# A Helical Minibinder on a TetR-like Domain: Substitutions across a Mixed Apolar and Charged Surface

The target was a TetR-like C-terminal domain-containing protein from Actinomycetes. The binder was a minibinder of 70 residues, mostly helical. Every structure and every binding effect described here was calculated; none was measured at the bench.

Target sequence: MVRRAVPCGVADLADEIGFEAVTVSALARHFGVKDASLYSHVRNLQDLKLRVATLALTELADQAAAALAGRAGEDALIAFATTYRAYAHEHSGRYAAMRTDIPRDSPAVNAARRHSDLTRAILRGYDVEEPDQTDAVRMLHPTLHGYVHLELSGSFGHTPRPSETSWQATLTALHAVLTDWPSA

Starting binder sequence: RRFRRRFRRLSRKALFALALAQQAALFALDSGEFPDFFLYDSDGFNEEAKEEFKETAKENVEDLKELLKE

This is the structural model for those sequences.
């Protein structure tokens, strides 16, 4: 029971105080135990962080897959982007955990690969095929993260233009670029 | 330049939005705050793919900025 609940508890803590602030002391306080009680478990703090990353990647992939079901083209792009943005805002600590380095033999590799598969499915709906899919992913993903990063950092709070207006312009740009992306 | 031709048909509003998001992503990448899980494929993570991604991001930002000056 405790082992299966612990990644969710650490993920909730990460969302509450920030992923980079998760420490032995913070975990001990969160679970209502003394630091010493966690010491043997803490020898795997990096494994716990990886488990949070796996949980977050899996949750987002599940939400994205559900959002993409029955959609193609622009509808799929919007559904994917909206899901991505919403997750990052609702679970900022879990989102931050996704930057954790993933060892080759980790279950997190499978979770990460699902995201590549989902993204490539969107691109196929625009008739973007390999080798162009690799380039299109490298345009699509940085655009989504870059926008969300600006939102999470509060950068849009210095402008009179609403964040939502800029988001719609970003989606319009992505759609236009992908629409004109015929394979040569 | 890999994407410059594809950017030329964008409105200035779309160019600006894309340039801003891409520049923010590049800053996040340089500070270690970029989730790069999308670079994993059937063979796992490739450090060469990460370096190619960085190069592509820089080229995109340069291309978008040049088009905004035109």
């Amino acid at each position: 029971m405790v082992r299966r609940a612990v990644p969710c508890g650490v993920a909730d803590l990460a969302d509450e105080i920030g992923f980079e602030a998760v420490t032995v002391s913070a975990l001990a306080r969160h679970f209502g135990v003394k630091d010493a009680s966690l010491y043997s478990h803490v020898r795997n703090l990096q494994d716990l962080k990886l488990r949070v990353a796996t949980l977050a990647l899996t949750e987002l992939a599940d939400q994205a897959a559900a959002a993409l079901a029955g959609r193609a083209g622009e509808d799929a792009l919007i559904a994917f982007a909206t899901t991505y943005r919403a997750y990052a805002h609702e679970h900022s600590g879990r989102y931050a955990a996704m930057r954790t380095d993933i060892p080759r033999d980790s279950p997190a590799v499978n979770a990460a690969r699902r995201h590549s598969d989902l993204t490539r499915a969107i691109l196929r709906g625009y008739d973007v095929e390999e080798p162009d899919q690799t380039d299109a992913v490298r345009m699509l993903h940085p655009t989504l993260h870059g926008y969300v990063h600006l939102e999470l950092s509060g950068s849009f709070g210095h402008t009179p233009r609403p964040s939502e207006t800029s988001w719609q312009a970003t989606l319009t740009a992505l759609h236009a670029v992908l629409t004109d992306w015929p394979s040569a | 330049r890999r994407f410059r031709r594809r950017f030329r048909r964008l409105s200035r509003k779309a160019l600006f939005a894309l340039a801003l998001a891409q520049q923010a992503a590049l800053f996040a990448l340089d500070s270690g705050e970029f989730p790069d899980f999308f670079l994993y494929d059937s063979d796992g993570f490739n450090e060469e793919a990460k370096e190619e991604f960085k190069e592509t991001a820089k080229e995109n930002v340069e291309d978008l900025k040049e088009l905004l000056k035109e």

The site posed a mixed chemical problem. One part was largely apolar, with Val177, Trp181, Ala173, Leu150 and Phe156 of the target offering greasy surface. Around it lay charged and polar groups: Asp135, Arg138, Asp180, Arg99 and several histidines. A loop from Thr100 to Arg104 added exposed backbone. A binder therefore had to cover the apolar surface without leaving the charged groups poorly matched.

In the starting model, binder helices 1 and 2 supplied Phe3, Phe7, Leu10, Leu18 and Leu20 to the apolar part, while helices 3 and 4 faced the histidines, Arg138 and the loop. Each candidate below was compared with the working design, the best binder so far by prediction, and replaced it only when predicted to bind better.

## D36K + D41F + F53T

Three binder positions changed together. Asp36, in helix 3, had no lasting contact with the target. Asp41, in a loop, only grazed Arg113. Phe53, in helix 4, lay against Arg138 and Pro142.

If the binder underwent D36K + D41F + F53T, its complex with the target was predicted to form more readily, so all three substitutions entered the working design. Lys36 formed a salt bridge with Asp101, and its side chain hydrogen-bonded to the backbone of Arg99. Phe41 settled against Val137, while Thr53 kept only slight contact with Arg138 and Pro142. A positive charge near Asp101 plausibly helped, but the three contributions cannot be separated.

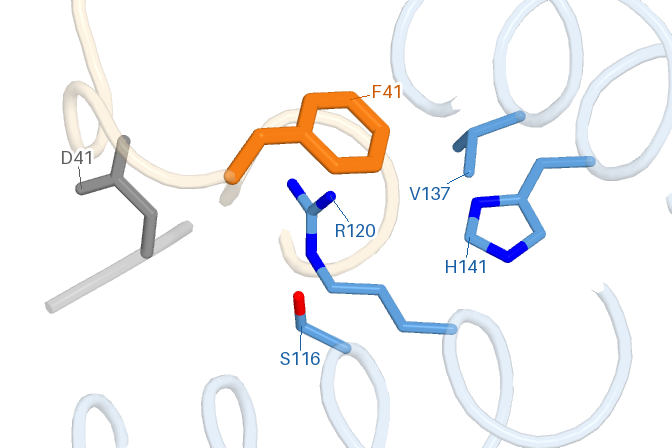
Close-up of D41F, with the old side chain in gray, the new one in orange and target residues Ser116, Arg120, Val137 and His141 in blue. In every panel, a dashed line is a polar contact in that particular model; the discussion ignores those that don't recur across predictions.

## R2K + R5A + F41L

Arg2, in a loop near the start of the binder, formed a salt bridge with Asp135 of the target. Arg5, in helix 1, made slight contact with Ala184. Phe41 rested on Val137.

The R2K + R5A + F41L mutant was predicted to bind the target less avidly than the working design, which stayed unchanged. Lys2 kept the salt bridge and Ala5 lost its slight contact. Leu41 touched Ser116, Val137, His141 and His115, and its backbone hydrogen-bonded to Arg120. The contacts do not account for the decline, and no single substitution can be blamed.

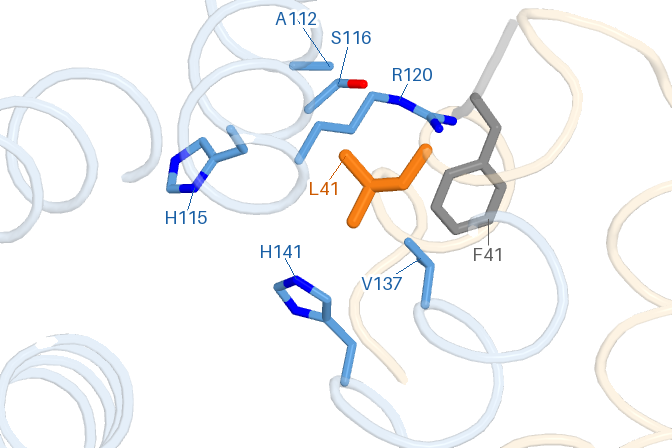
Close-up of F41L, with target residues Ala112, His115, Ser116, Arg120, Val137 and His141.

## A14Q

Ala14, in helix 2, sat against Ala173 of the target. The substitution exchanged a small apolar side chain for a longer, polar one.

After A14Q, the binder was expected to hold on to the target more tightly than the working design did, and Gln14 was kept. It retained the contact with Ala173 and added a hydrogen bond to Thr172. The likely reason is that the longer amide side chain could satisfy a polar neighbor without giving up the apolar one.

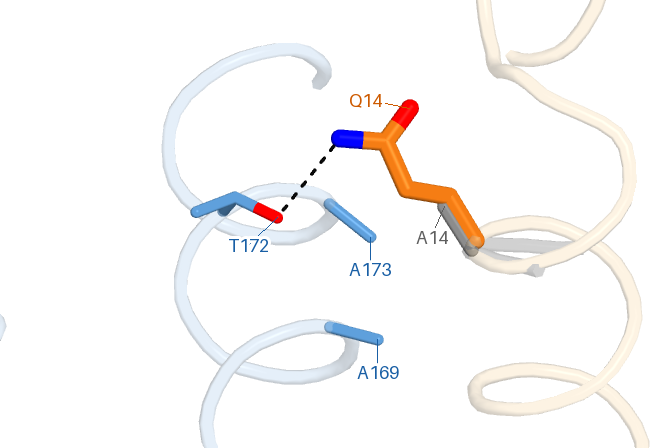
Close-up of A14Q, with target residues Ala169, Thr172 and Ala173.

## T56A

Thr56, in helix 4, lay against Arg138 of the target. Alanine is smaller and lacks the hydroxyl group.

If the binder underwent T56A, its complex with the target was predicted to form about as readily, and Thr56 stayed. Ala56 made only slight contact with Arg138. Away from the substitution, Phe3 lost its contacts with Asp135 and Trp181. The near-tie suggests that threonine's contact with Arg138 contributed little.

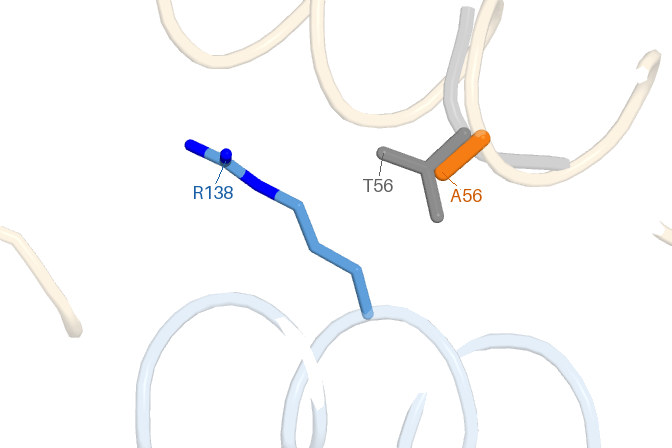
Close-up of T56A, with target residue Arg138.

## R2M

In the working design, Arg2 now made only slight contact with Asp135, rather than the salt bridge seen earlier. Methionine would remove the positive charge but keep a long side chain.

The R2M mutant was predicted to bind the target much as the working design did, so Arg2 was retained. Met2 had no lasting contact, and the backbone hydrogen bond from Phe41 to Arg120 disappeared. With Arg2 so loosely engaged beforehand, its charge probably had little to lose.

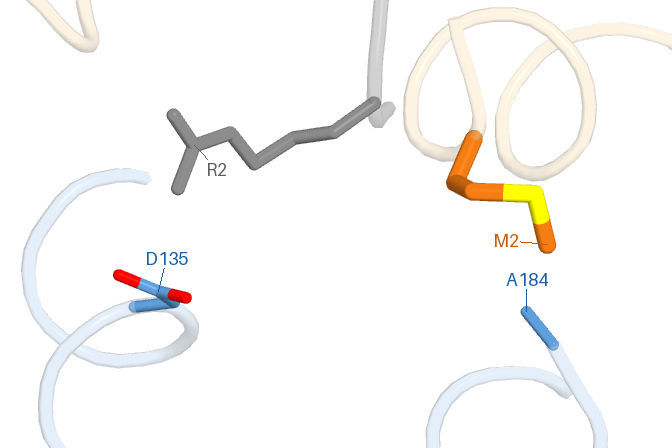
Close-up of R2M, with target residues Asp135 and Ala184.

## R6L

Arg6, in helix 1, lay against Trp181 and Ala184 of the target. Leucine is shorter and uncharged.

After R6L, the binder was predicted to hold on to the target more tightly than the working design did, and Leu6 was adopted. It kept both contacts and also met Val177 and Asp180. Nearby, Arg2 gained contact with Trp181 and Ala184, while Leu10 lost Val177. An apolar side chain probably suited the surface formed by Val177, Trp181 and Ala184 better than a charged one.

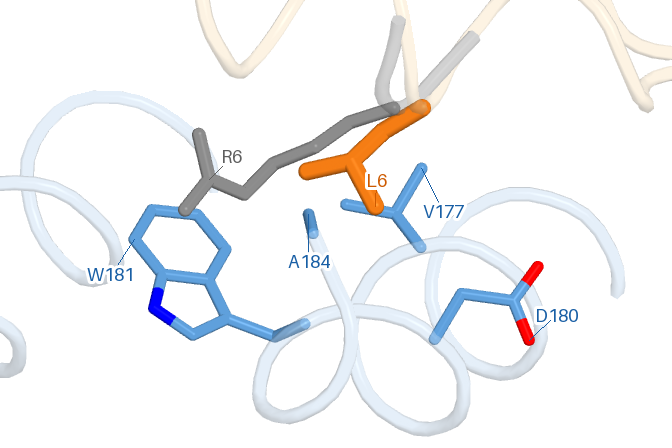
Close-up of R6L, with target residues Val177, Asp180, Trp181 and Ala184.

## A28S

Ala28, near the end of helix 2, only brushed His145 of the target. Serine is nearly as small but brings a hydroxyl group.

If the binder underwent A28S, its complex with the target was expected to form about as readily, so Ala28 remained. Ser28 hydrogen-bonded to His145 and lay against it. Glu33 gained a salt bridge with Arg99 but lost its hydrogen bonds to His145 and His149, and Leu20 lost Leu150. These losses may have offset the new polar contact.

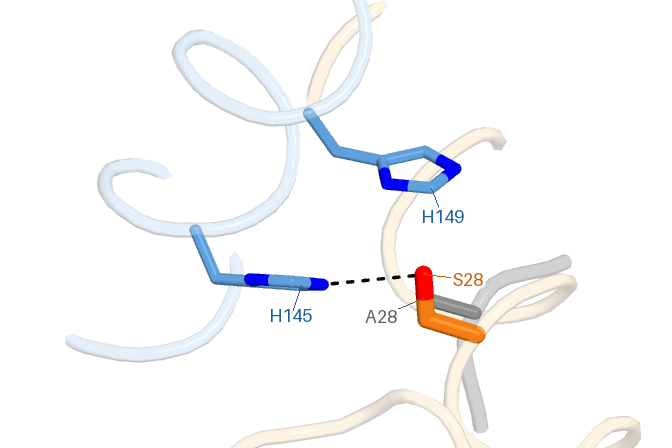
Close-up of A28S, with target residues His145 and His149.

## F37M

Phe37, in helix 3, was surrounded by Leu57, Met98, Ala112 and His115 of the target. Methionine is also large and apolar, but not aromatic.

The F37M mutant was predicted to bind the target about as avidly as the working design, and Phe37 was kept. Met37 preserved all four contacts and added Tyr84. Elsewhere, Glu33 gained a salt bridge with Arg99, while Lys36 lost Ile102 and Phe41 lost Thr134. Size and apolar character seem to have mattered more here than aromaticity.

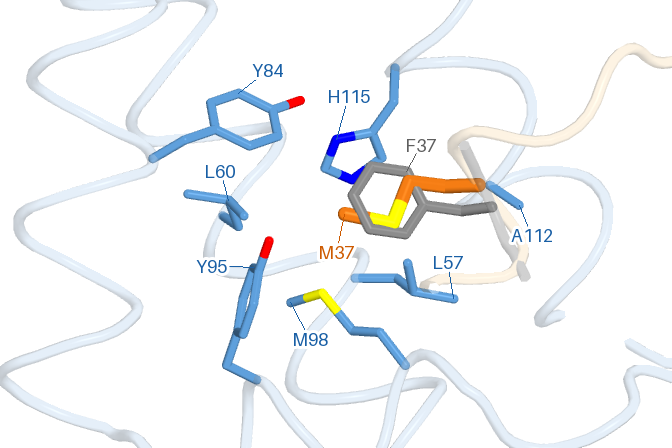
Close-up of F37M, with target residues Leu57, Leu60, Tyr84, Tyr95, Met98, Ala112 and His115.

## F41Y

Phe41 now touched Thr134, Val137 and Arg138 of the target, and its backbone hydrogen-bonded to Arg120. Tyrosine would keep the aromatic ring and add a hydroxyl group.

After F41Y, the binder was predicted to hold on to the target about as tightly as the working design did, so Phe41 stayed. Tyr41 retained only Thr134 among these contacts. That thinner set does not explain the near-tie, though both side chains are large and aromatic.

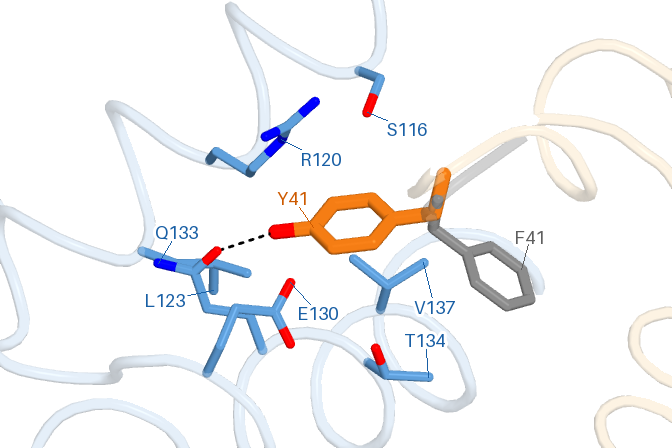
Close-up of F41Y, with target residues Ser116, Arg120, Leu123, Glu130, Gln133, Thr134 and Val137.

## R5W

Arg5, in helix 1, lay against Ala184 at the end of the target chain. Tryptophan would replace its charge with a broad aromatic surface.

If the binder underwent R5W, its complex with the target was predicted to form about as readily, and Arg5 was retained. Trp5 made only slight contact with Ala184, although Phe3 gained Val177. The larger side chain apparently found little target surface to cover.

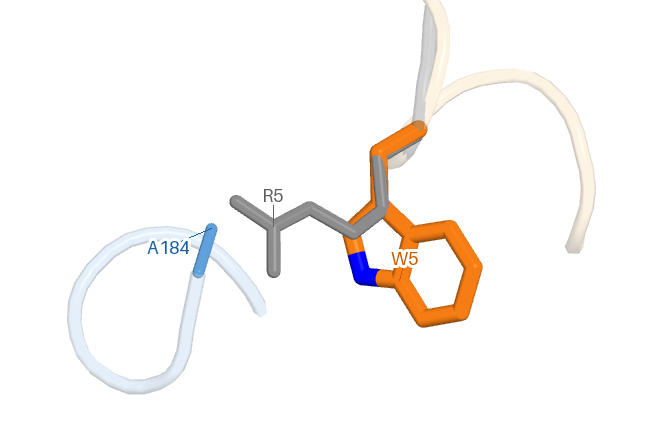
Close-up of R5W, with target residue Ala184.

## A17M

Ala17, in helix 2, rested on Ala169 of the target. Methionine would extend much farther from the same position.

The A17M mutant was expected to bind the target about as avidly as the working design, so Ala17 was kept. Met17 exchanged Ala169 for Tyr147, Ser166 and Thr170. Phe3 also gained Val177, and Gln22 gained Met139. Several of Met17's new neighbors carried polar groups, which may have limited the value of a longer apolar side chain.

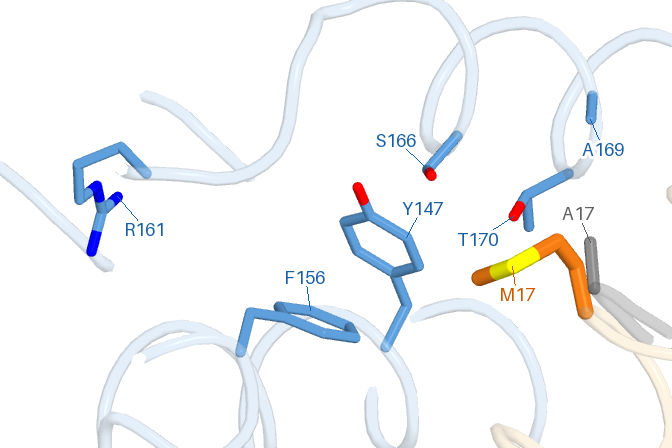
Close-up of A17M, with target residues Tyr147, Phe156, Arg161, Ser166, Ala169 and Thr170.

## E52D

Glu52, in helix 4, lay against Arg138 of the target. Aspartate carries the same negative charge on a shorter side chain.

After E52D, the binder was predicted to hold on to the target about as tightly as the working design did, and Glu52 remained. Asp52 kept the contact and formed a salt bridge with Arg138, while Leu10 gained Val177. Either acid appears to suit this arginine.

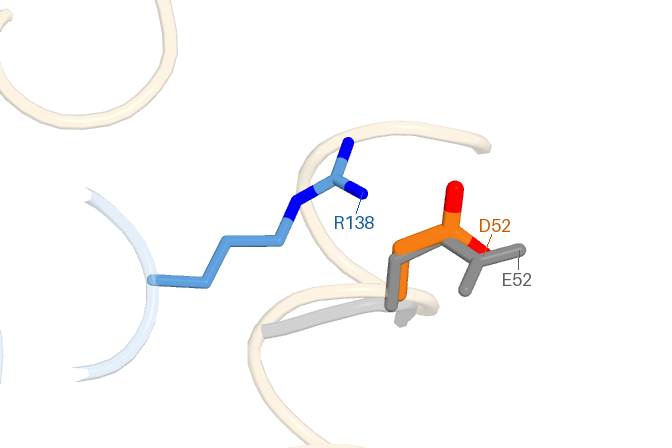
Close-up of E52D, with target residue Arg138.

## F45P

Phe45, in the loop before helix 4, made only slight contact with Arg104 of the target. Proline would remove the aromatic ring.

If the binder underwent F45P, its complex with the target was predicted to form more readily, and Pro45 joined the working design. Its own contact with Arg104 remained slight. Elsewhere, Phe3 gained Val177, Phe37 gained His141, and the Tyr40 side chain hydrogen-bonded to the backbone of Ile102. Against this, Arg2 lost Ala184, and Phe34 lost Pro142 and His145. The contacts at position 45 do not explain the improvement.

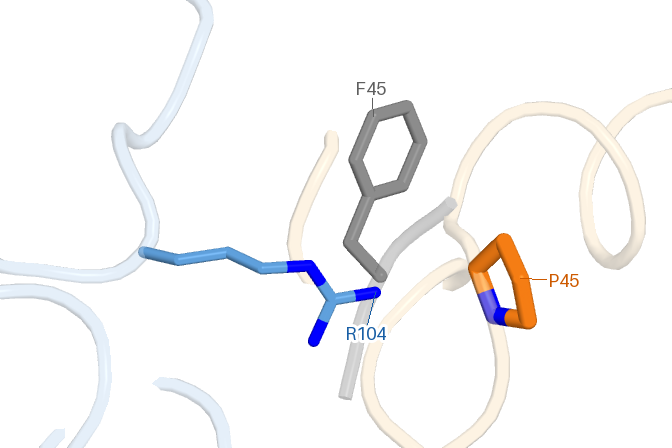
Close-up of F45P, with the old binder laid onto the new pose and target residue Arg104 shown.

## A25G

Ala25, in helix 2, lay against Pro142 of the target. Glycine would remove its only side-chain carbon.

The A25G mutant was predicted to bind the target about as avidly as the working design, so Ala25 stayed. Gly25 made slight contact with Pro142 and Gly146. Phe34 gained His141, Pro142 and His145, while Pro35 lost Tyr95, Phe37 lost His141 and Phe38 lost His145. The gains around Phe34 may have balanced the losses.

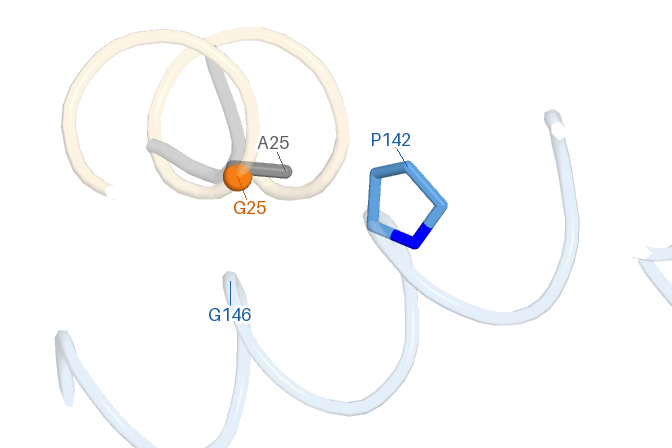
Close-up of A25G, with target residues Pro142 and Gly146.

## L20F

Leu20, in helix 2, touched Leu150 and Phe156 of the target. Phenylalanine would put an aromatic ring in place of a branched aliphatic side chain.

After L20F, the binder was expected to hold on to the target about as tightly as the working design did, and Leu20 was retained. Phe20 met the same two residues. Both side chains are large and apolar, which probably explains why this apolar patch accepted either.

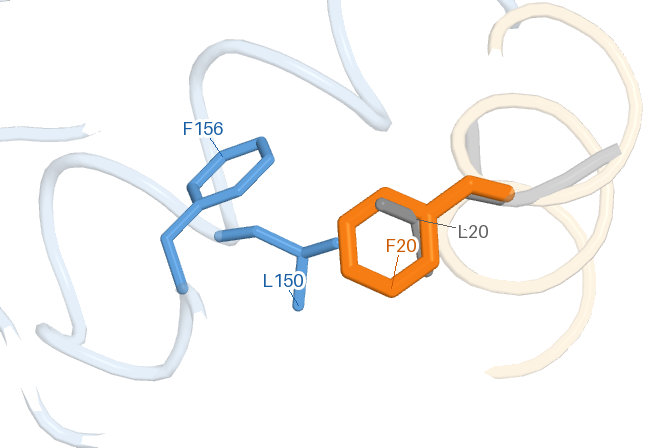
Close-up of L20F, with target residues Leu150 and Phe156.

## L6H + L18H + F34D

Leu6 touched Val177, Asp180, Trp181 and Ala184 of the target. Leu18, in helix 2, lay against Thr143 and Ala173. Phe34, in a loop, made slight contact with Met98, Arg99 and His145. The substitutions put histidine at the first two positions and aspartate at the third.

If the binder underwent L6H + L18H + F34D, its complex with the target was predicted to form far less readily, and the working design stood. The model gave no reliable placement for this variant, so its new contacts cannot be described. Replacing three apolar side chains with polar or charged ones probably weakened the apolar interface, but the share of each is unknown.

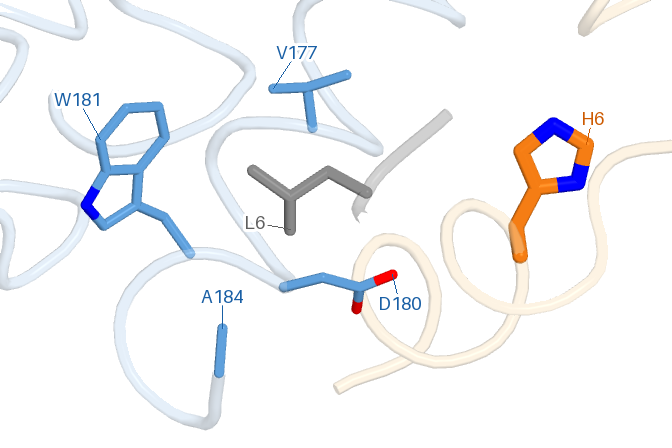
Close-up of L6H, with the variant laid onto the earlier design's pose and target residues Val177, Asp180, Trp181 and Ala184 shown.

## The resulting design

The best design overall was the one that carried D36K, D41F, F53T, A14Q, R6L and F45P. It was predicted to bind far more strongly than the starting binder, and its modelled interface was well defined.

Final binder sequence: RRFRRLFRRLSRKQLFALALAQQAALFALDSGEFPKFFLYFSDGPNEEAKEETKETAKENVEDLKELLKE

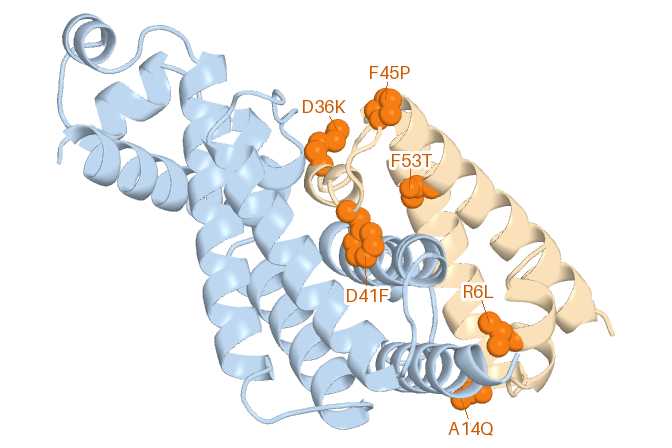
The whole final complex, with the target in pale blue, the binder in pale orange and the side chains that differ from the start as orange spheres.

## What this target wants from a binder

The predictions favor an apolar face on helices 1 and 2. Phe3, Leu6 and Phe7 cover Val177, with Phe3 and Leu6 also reaching Trp181; Leu10 and Leu18 meet Ala173. Position 6 gives the clearest lesson, because leucine alone was predicted to improve on arginine. At position 20, leucine and phenylalanine looked interchangeable, as did phenylalanine and methionine at position 37.

Polar side chains appear useful where they have a specific partner. Gln14 beside Thr172 is the best isolated example. Gln22 hydrogen-bonds to Thr143 and the Met139 backbone, and Tyr40 to the Ile102 backbone. Charges should oppose those of the target: Arg9 pairs with Asp180, Asp43 with Arg113, and an acid at position 52 suits Arg138. Lys36 bonds to the Arg99 backbone, but its benefit was never separated from that of D41F and F53T.

Some positions seem tolerant. Methionine at 2, tryptophan at 5 and alanine at 56 changed little. Tyrosine matched phenylalanine at 41; leucine there was tried only within a weaker trio, so its effect remains open. Proline is favored at 45, for reasons the contacts do not reveal.

The predictions advise against placing polar or charged groups across the apolar face, as the combined changes at 6, 18 and 34 suggest. They also caution against counting on size or an added hydrogen bond alone: A17M and A28S both gained local contacts without a predicted gain in binding.